# Reviewing a minibinder against the copper chaperone PCu(A)C

The binder covers a methionine-rich stretch of strands and neighboring loops on PCu(A)C, a copper chaperone from Alphaproteobacteria. Charged side chains sit among the methionines. The starting design, a helical chain of 90 residues, meets this surface mainly through helices 1 and 3.

Target sequence: MRLIKEISFATALTLASLYSIATSQAQEIHTGSLTIDHPWSRQSPMAANVAAGFMKITNAGTEDDTLVKATASISGNVQLHDMKMENDVMKMFEVEGGIVIPAGQTVELKPRSLHIMFMDVTAQPKEGETFTGTLVFEKAGVVTVDFEVMGPMAGMN

Starting binder: ELSVMEALAFIVFQIEEALEDPEALEKAMEVLRENWERFSVDQLEDLLFILLFQLMPNPKSEEERELKEEMKKALESAIKKQKKEEKKKQ

Modelled complex:
């Protein structure tokens, strides 16, 4: 009896651990008409005081929505940014009014484009860790997400 | 010889080291000059984004600012040249 109980317990723990790891890496959040795919951040060293957040947001609804604000556990000052190349000069700017997610479309927040900027970061998370944030949409409301911290080369293909 | 991804990783690593030792940007620029033709426009623009906005948005010394500006110009030049080369291959 004791040996059978211990084997069953160990097997269940092993299987649960494997499934938990697999599901954690493929985060997908559904809220109203929106789907938020894989919130992630590129690891920054401790000497850097900023970090960036990325994700895909799909609006399957019939009305536009707008990401107006974000928060994160690692930062007390979070901004929504975009960037563009003007005459081969890279410029970054805060997106006033938020990021519109048009009906029926997918908007990607990614390096060199729309992104979330976490300012005044004093404790940088490491590759493989997660940190919690919130996204505030005009229509979908407040959505809690976990950002997966990826390596410093993530998103550079 | 470094692979393309190894050269990119080396450049990123040297930009990270430059937060403590700004002269590391000279090593990053050397590898960039030797390898930029092997990098896509997207890869070069990502290096520029990493330099300007993720790692060194607020340089802490005049030396850091000067070396960051040199690398910024080197990346901008490589991007311009590579855009021309990619258009020729289209």
């Amino acid at each position: 009896m004791r040996l059978i109980k211990e084997i069953s317990f160990a097997t269940a723990l092993t299987l649960a651990s494997l499934y938990s790891i697999a599901t954690s890496q493929a985060q997908e959040i559904h809220t109203g008409s929106l789907t938020i795919d894989h919130p992630w951040s590129r690891q920054s060293p401790m000497a850097a005081n900023v970090a960036a957040g990325f994700m895909k947001i799909t609006n399957a609804g019939t009305e536009d929505d707008t990401l107006v604000k974000a928060t994160a556990s690692i930062s007390g000052n979070v901004q929504l940014h975009d960037m563009k190349m003007e005459n081969d000069v890279m410029k970054m700017f805060e997106v006033e009014g938020g990021i519109v997610i048009p009906a029926g479309q997918t908007v990607e927040l990614k390096p060199r484009s729309l992104h979330i900027m976490f300012m005044d970061v004093t404790a940088q998370p490491k590759e493989g860790e997660t940190f919690t944030g919130t996204l505030v949409f005009e229509k979908a409301g407040v959505v809690t997400v976990d950002f997966e911290v990826m390596g410093p080369m993530a998103g550079m293909n | 010889e470094l692979s393309v991804m190894e050269a990119l990783a080396f450049i990123v690593f040297q930009i990270e080291e430059a937060l403590e030792d700004p002269e590391a940007l000279e090593k990053a620029m050397e590898v960039l000059r030797e390898n930029w033709e092997r990098f896509s426009v997207d890869q070069l623009e990502d290096l520029l984004f990493i330099l300007l906005f993720q790692l060194m948005p607020n340089p802490k010394s005049e030396e850091e600012r000067e070396l960051k500006e040199e690398m910024k110009k080197a990346l901008e030049s490589a991007i311009k040249k590579q855009k021309k080369e990619e258009k020729k291959k289209q």

Every structure and outcome here comes from computation rather than experiment. Mutations are always in the binder, and each variant is compared with the current lead, initially the starting design.

## 1. Ile50Glu

Ile50, in helix 3, packs against target Arg42. Assuming the binder acquires Ile50Glu, the complex is predicted to be about as stable as before, so the lead stays.

Glu50 forms a salt bridge with Arg42, but the pose shifts: binder Asp46 loses its own bridge to that arginine, and binder Phe53 leaves target Met90 and Met92. Gains and losses probably cancel.

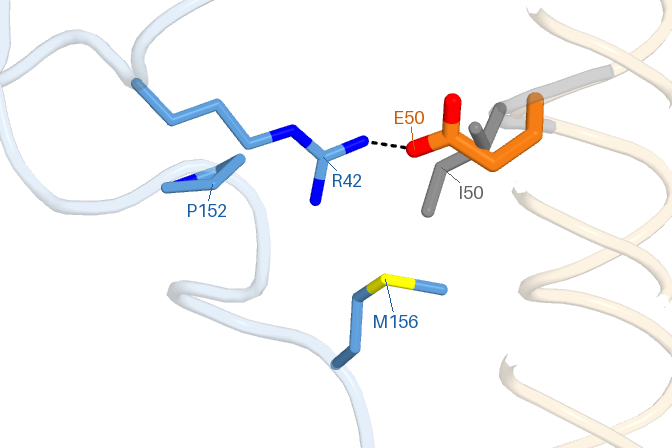
Ile50Glu near target Arg42, Pro152 and Met156, with the old side chain gray, the new one orange and target residues blue. Here and below, any dashes link polar atoms that lie close in one sampled model; the text counts only contacts that most of the models share.

## 2. Ile50Phe

The same isoleucine beside target Arg42 becomes aromatic. In summary, Ile50Phe sends predicted binding downward, and it is dropped.

No reliable binding arrangement emerges. Since glutamate is tolerated here, the trouble may be the ring's rigid bulk.

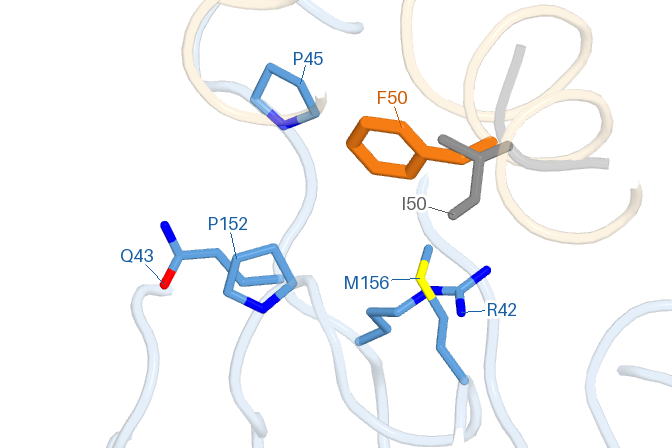
Ile50Phe with target Arg42, Gln43, Pro45, Pro152 and Met156.

## 3. Ala9Gly + Glu16Leu + Phe49Ile

In helix 1, Ala9 touches target Met153 and Glu16 touches target Pro45. Phe49, in helix 3, lies against target Met83, Met90, Arg112 and His115. In a word, the prediction is worse, and the lead stands.

The binder's placement becomes uncertain. Losing Phe49's broadly contacting ring is a plausible cause, but these mutations cannot be separated here.

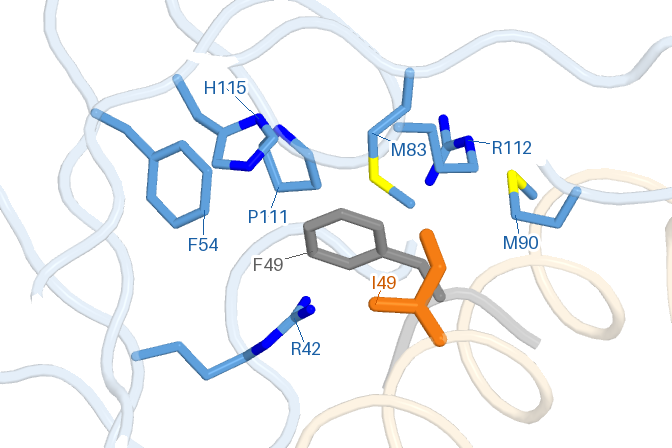
Phe49Ile amid target residues including Met83, Met90, Arg112 and His115.

## 4. Ala9Met + Glu20Arg + Ile50Trp

Ala9 rests on target Met153, Glu20 in helix 1 grazes target Ala47, and Ile50 meets target Arg42. For this variant, the interface is predicted to bind far worse, so none is kept.

There is no dependable model of the contacts. Trp50 may crowd the site, as Phe50 seems to, though the larger residue at 9 or the charge reversal at 20 could contribute.

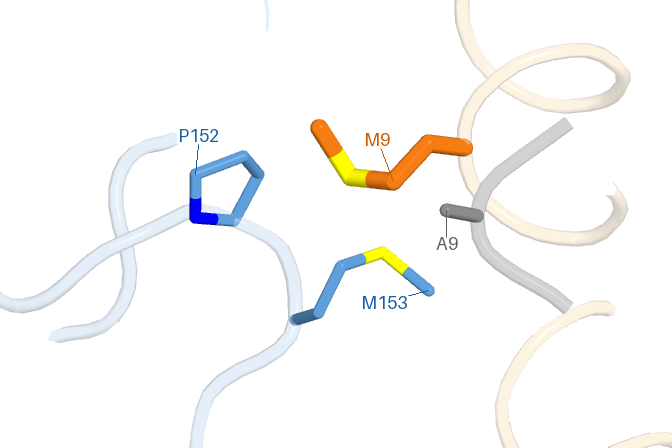
Ala9Met beside target Pro152 and Met153.

## 5. Leu8Trp + Leu48Asn + Lys80Gly

Leu8 in helix 1 contacts target Met156, Leu48 in helix 3 contacts target Met85 and Met90, and Lys80 in helix 4 contacts target Asp88. With these mutations, the complex is expected to be far less stable, and the starting design remains the lead.

The complex cannot be modelled with confidence. Added bulk, a polar group against methionines and a helix-weakening glycine are all possible liabilities.

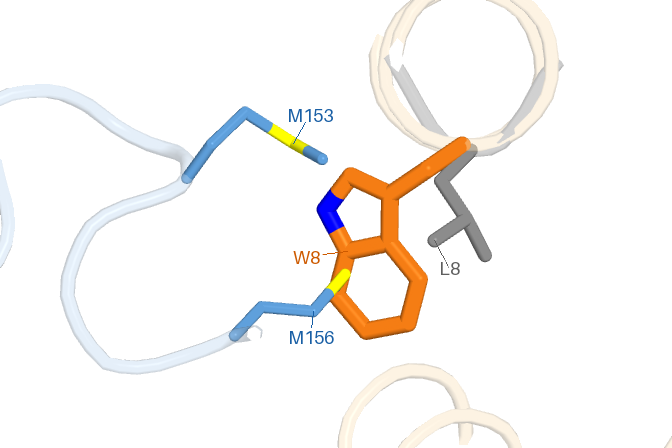
Leu8Trp, laid onto the earlier design's pose, near target Met153 and Met156.

## 6. Phe53Leu

Phe53, in helix 3, sits on target Met90 and Met92. The direction of predicted binding is sharply upward, making this variant the current lead.

Leu53 keeps Met92 and reaches target Met117 in place of Met90. Elsewhere, binder Val12, Glu20 and Glu45 gain contact with target Met156, Ala47 and Met90 respectively, while binder Leu55 leaves target Pro45. The smaller, still hydrophobic leucine probably lets the helix settle more comfortably among the methionines.

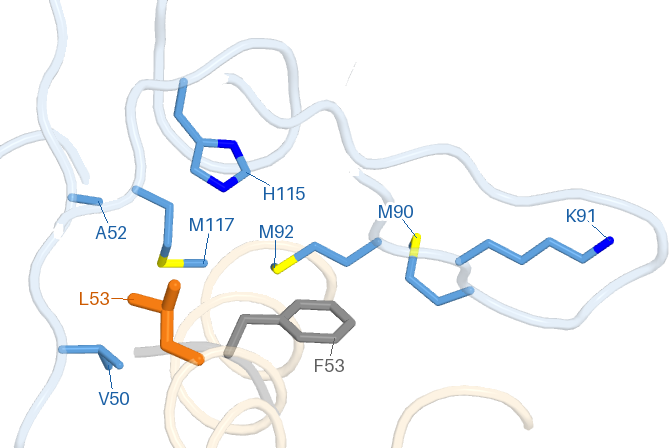
Phe53Leu among target residues including Met90, Met92 and Met117.

## 7. Asp42Gln

Asp42, in helix 3, packs against target Arg112 and forms a salt bridge with it. One word for the predicted effect is worse, so Asp42 stays.

Gln42 only brushes the arginine, and binder Leu53 loses target Met92. A new hydrogen bond from binder Gln43 to the backbone of target Met156 does not appear to compensate. The negative charge likely matters, since a neutral amide cannot reproduce the ion pair.

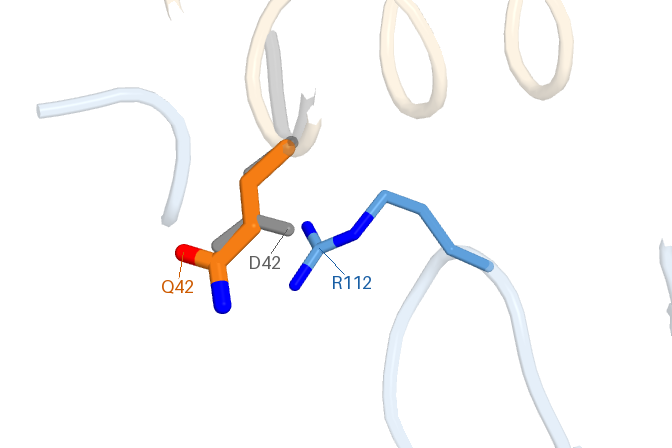
Asp42Gln beside target Arg112.

## 8. Phe13Tyr

Phe13, in helix 1, has no consistent contact with the target. The Phe13Tyr interface is predicted to bind about the same, and the lead is unchanged.

Tyr13 also stays clear, so its added hydroxyl presumably has no partner on the target.

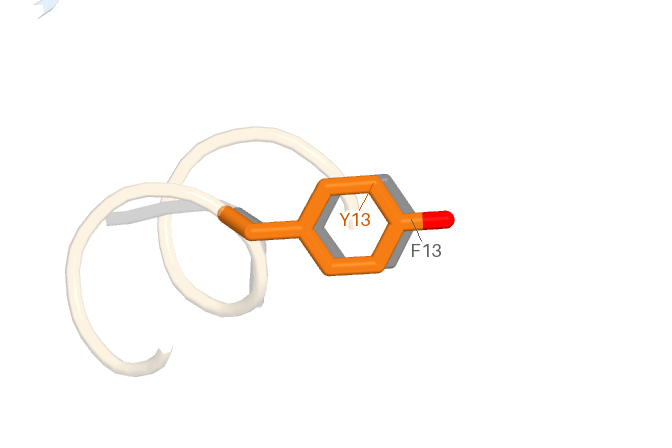
Phe13Tyr, with no target residue close enough to draw.

## 9. Leu52Asn

In the current lead, Leu52 of helix 3 nestles against target Met83, Met90 and Met92. Given Leu52Asn, the modelled complex is less stable, and the mutation is discarded.

Asn52 retains Met90 and Met92 but loses Met83, as does binder Phe49. Binder Glu45 loses packing against target Met90 and Arg112, though binder Lys83 gains a salt bridge to target Asp88. Burying an amide among methionines probably costs hydration without supplying good hydrogen bonds.

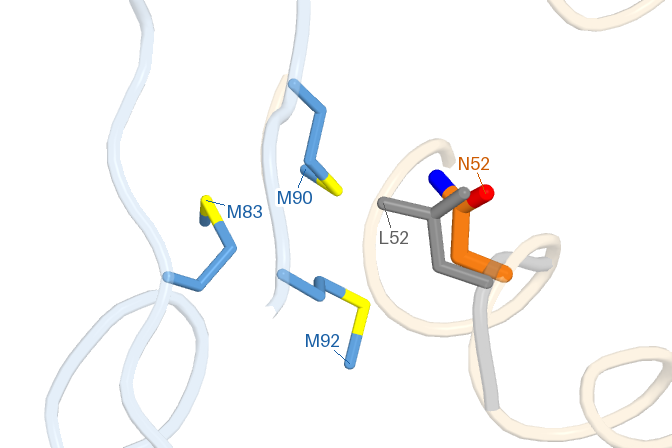
Leu52Asn with target Met83, Met90 and Met92.

## 10. Glu17Met + Leu55Met + Pro57Met

Glu17 in helix 1 and Leu55 in helix 3 make no lasting target contact, while Pro57, in a loop, touches target Asn49 and Val50. Predicted binding moves upward, and all three mutations enter the current lead.

Met57 keeps those partners and adds target Ala48, while binder Glu20 loses target Ala47. Met17 and Met55 remain off the interface. The longer reach at 57 could explain the gain, but no variant isolates it.

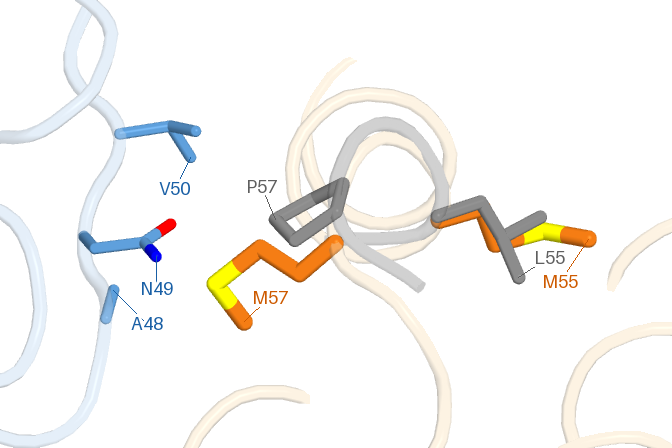
Pro57Met and Leu55Met, with target Ala48, Asn49 and Val50.

## 11. Glu16His

Glu16 leans on target Pro45. Summed up in a word, the prediction is better, and His16 joins the current lead.

Histidine touches the same proline, so the contacts do not explain the gain. Its ring may suit the proline's nonpolar face better than a carboxylate does.

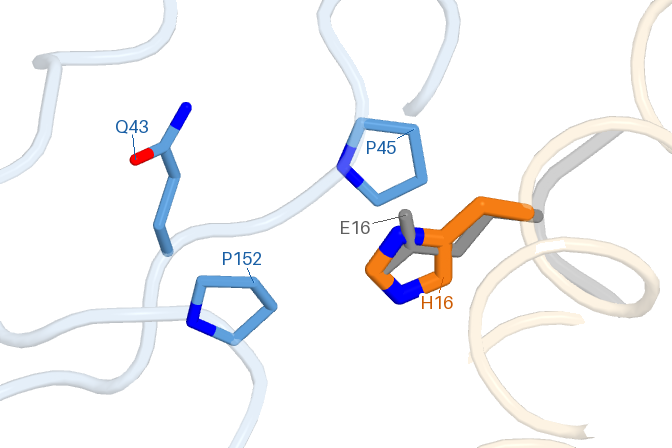
Glu16His near target Gln43, Pro45 and Pro152.

## 12. Ala9Gly

Ala9 packs against target Met153. For the Ala9Gly variant, the interface is expected to bind about as well as before, and the lead keeps alanine.

Gly9 has only a faint contact with Met153, suggesting that the methyl group contributes little. This points toward the other mutations as the source of variant 3's decline, although the background differs.

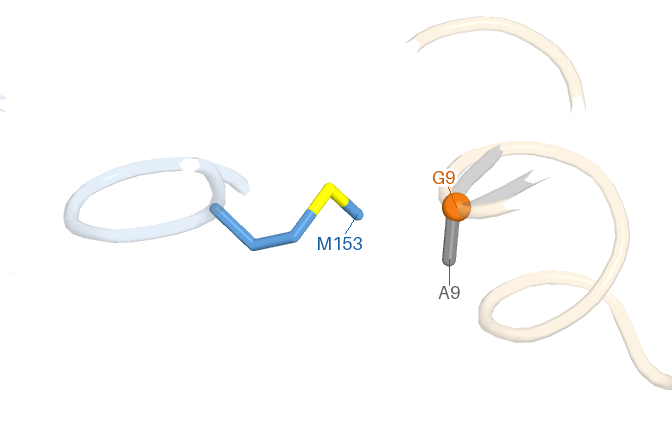
Ala9Gly beside target Met153.

## 13. Leu25Phe

Leu25, in helix 2, does not regularly touch the target. Assuming the binder acquires Leu25Phe, the complex is predicted to be less stable, so leucine stays.

Phe25 makes no regular contact either. However, binder Leu53 loses target Ala51 and binder Met57 loses target Val50, while binder Met56 gains target Met117. The larger ring may alter the binder's own packing and disturb the interface indirectly.

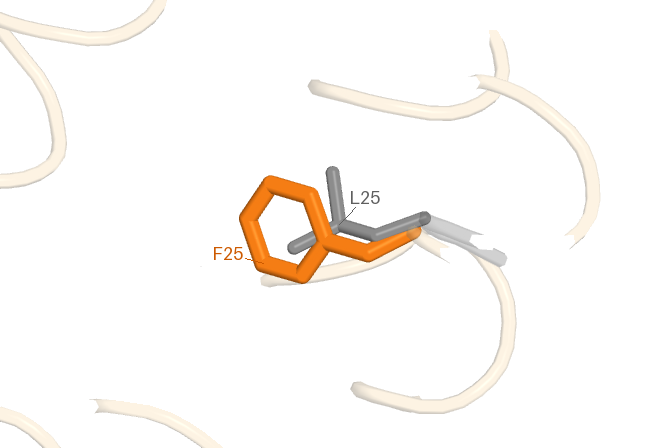
Leu25Phe, with no target residue within drawing range.

## 14. Val12Leu + Glu45Met + Ile50Glu

Val12 in helix 1 contacts target Met153. Glu45 in helix 3 packs against target Met90 and Arg112, forming a salt bridge with the latter, and Ile50 lightly touches target Arg42 and Met156. The predicted direction is steeply downward, and the lead holds.

No trustworthy pose is found. Glu50 alone is neutral in the starting design, which casts suspicion on the lost salt bridge or the larger residue at 12, though neither is tested alone.

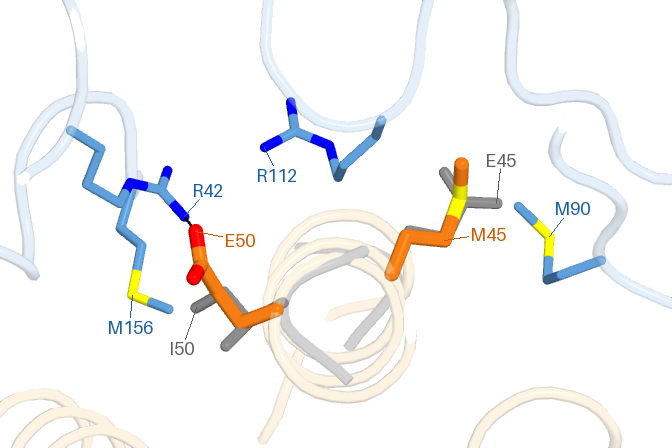
Glu45Met and Ile50Glu, with target Arg42, Met90, Arg112 and Met156.

## 15. Phe13Tyr

Phe13 still has no persistent target contact in the current lead. The word for this prediction is neutral, and the mutation is not adopted.

Tyr13 again stays off the target. Binder Ile79 loses contact with target Met85, apparently at little cost.

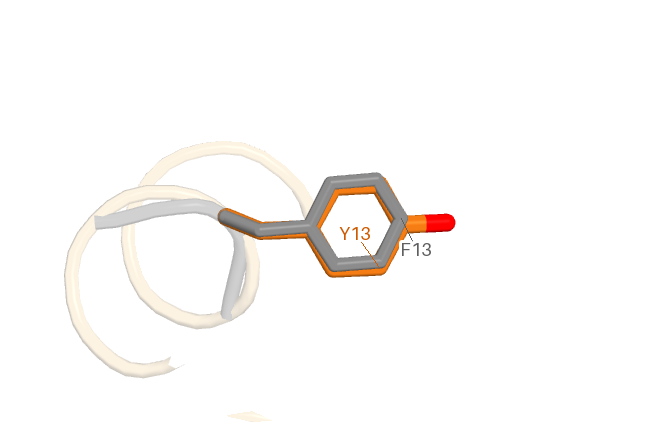
Phe13Tyr, with no target residue near enough to show.

## The final design and what the target favors

The best design is variant 11, carrying Glu16His + Glu17Met + Phe53Leu + Leu55Met + Pro57Met. Its interface is modelled with confidence, and its predicted binding is far better than the starting design's.

Final binder: ELSVMEALAFIVFQIHMALEDPEALEKAMEVLRENWERFSVDQLEDLLFILLLQMMMNPKSEEERELKEEMKKALESAIKKQKKEEKKKQ

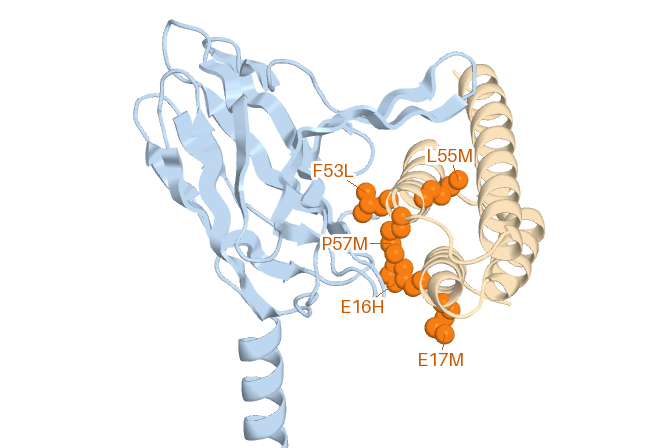
The final complex, with the target pale blue, the binder pale orange and side chains that differ from the start as orange spheres.

The predictions favor a hydrophobic face on helix 3. Binder Phe49, Leu52 and Leu53 together cover target Met83, Met90, Met92, His115 and Met117. Position 52 prefers leucine to a polar amide, and position 53 strongly prefers leucine to phenylalanine.

Beside that face, the models favor acids: binder Asp42 and Glu45 pair with target Arg112, and binder Asp46 with target Arg42. Only Asp42 is tested singly. At the edges, binder His16 suits target Pro45, Met57 lies along target residues 48 to 50, and Lys80 pairs with target Asp88. Binder positions 9 and 13 tolerate glycine and tyrosine respectively.

The predictions argue against aromatic bulk at binder positions 25, 50 and 53, asparagine among the target's methionines, and removing the negative charge facing target Arg112.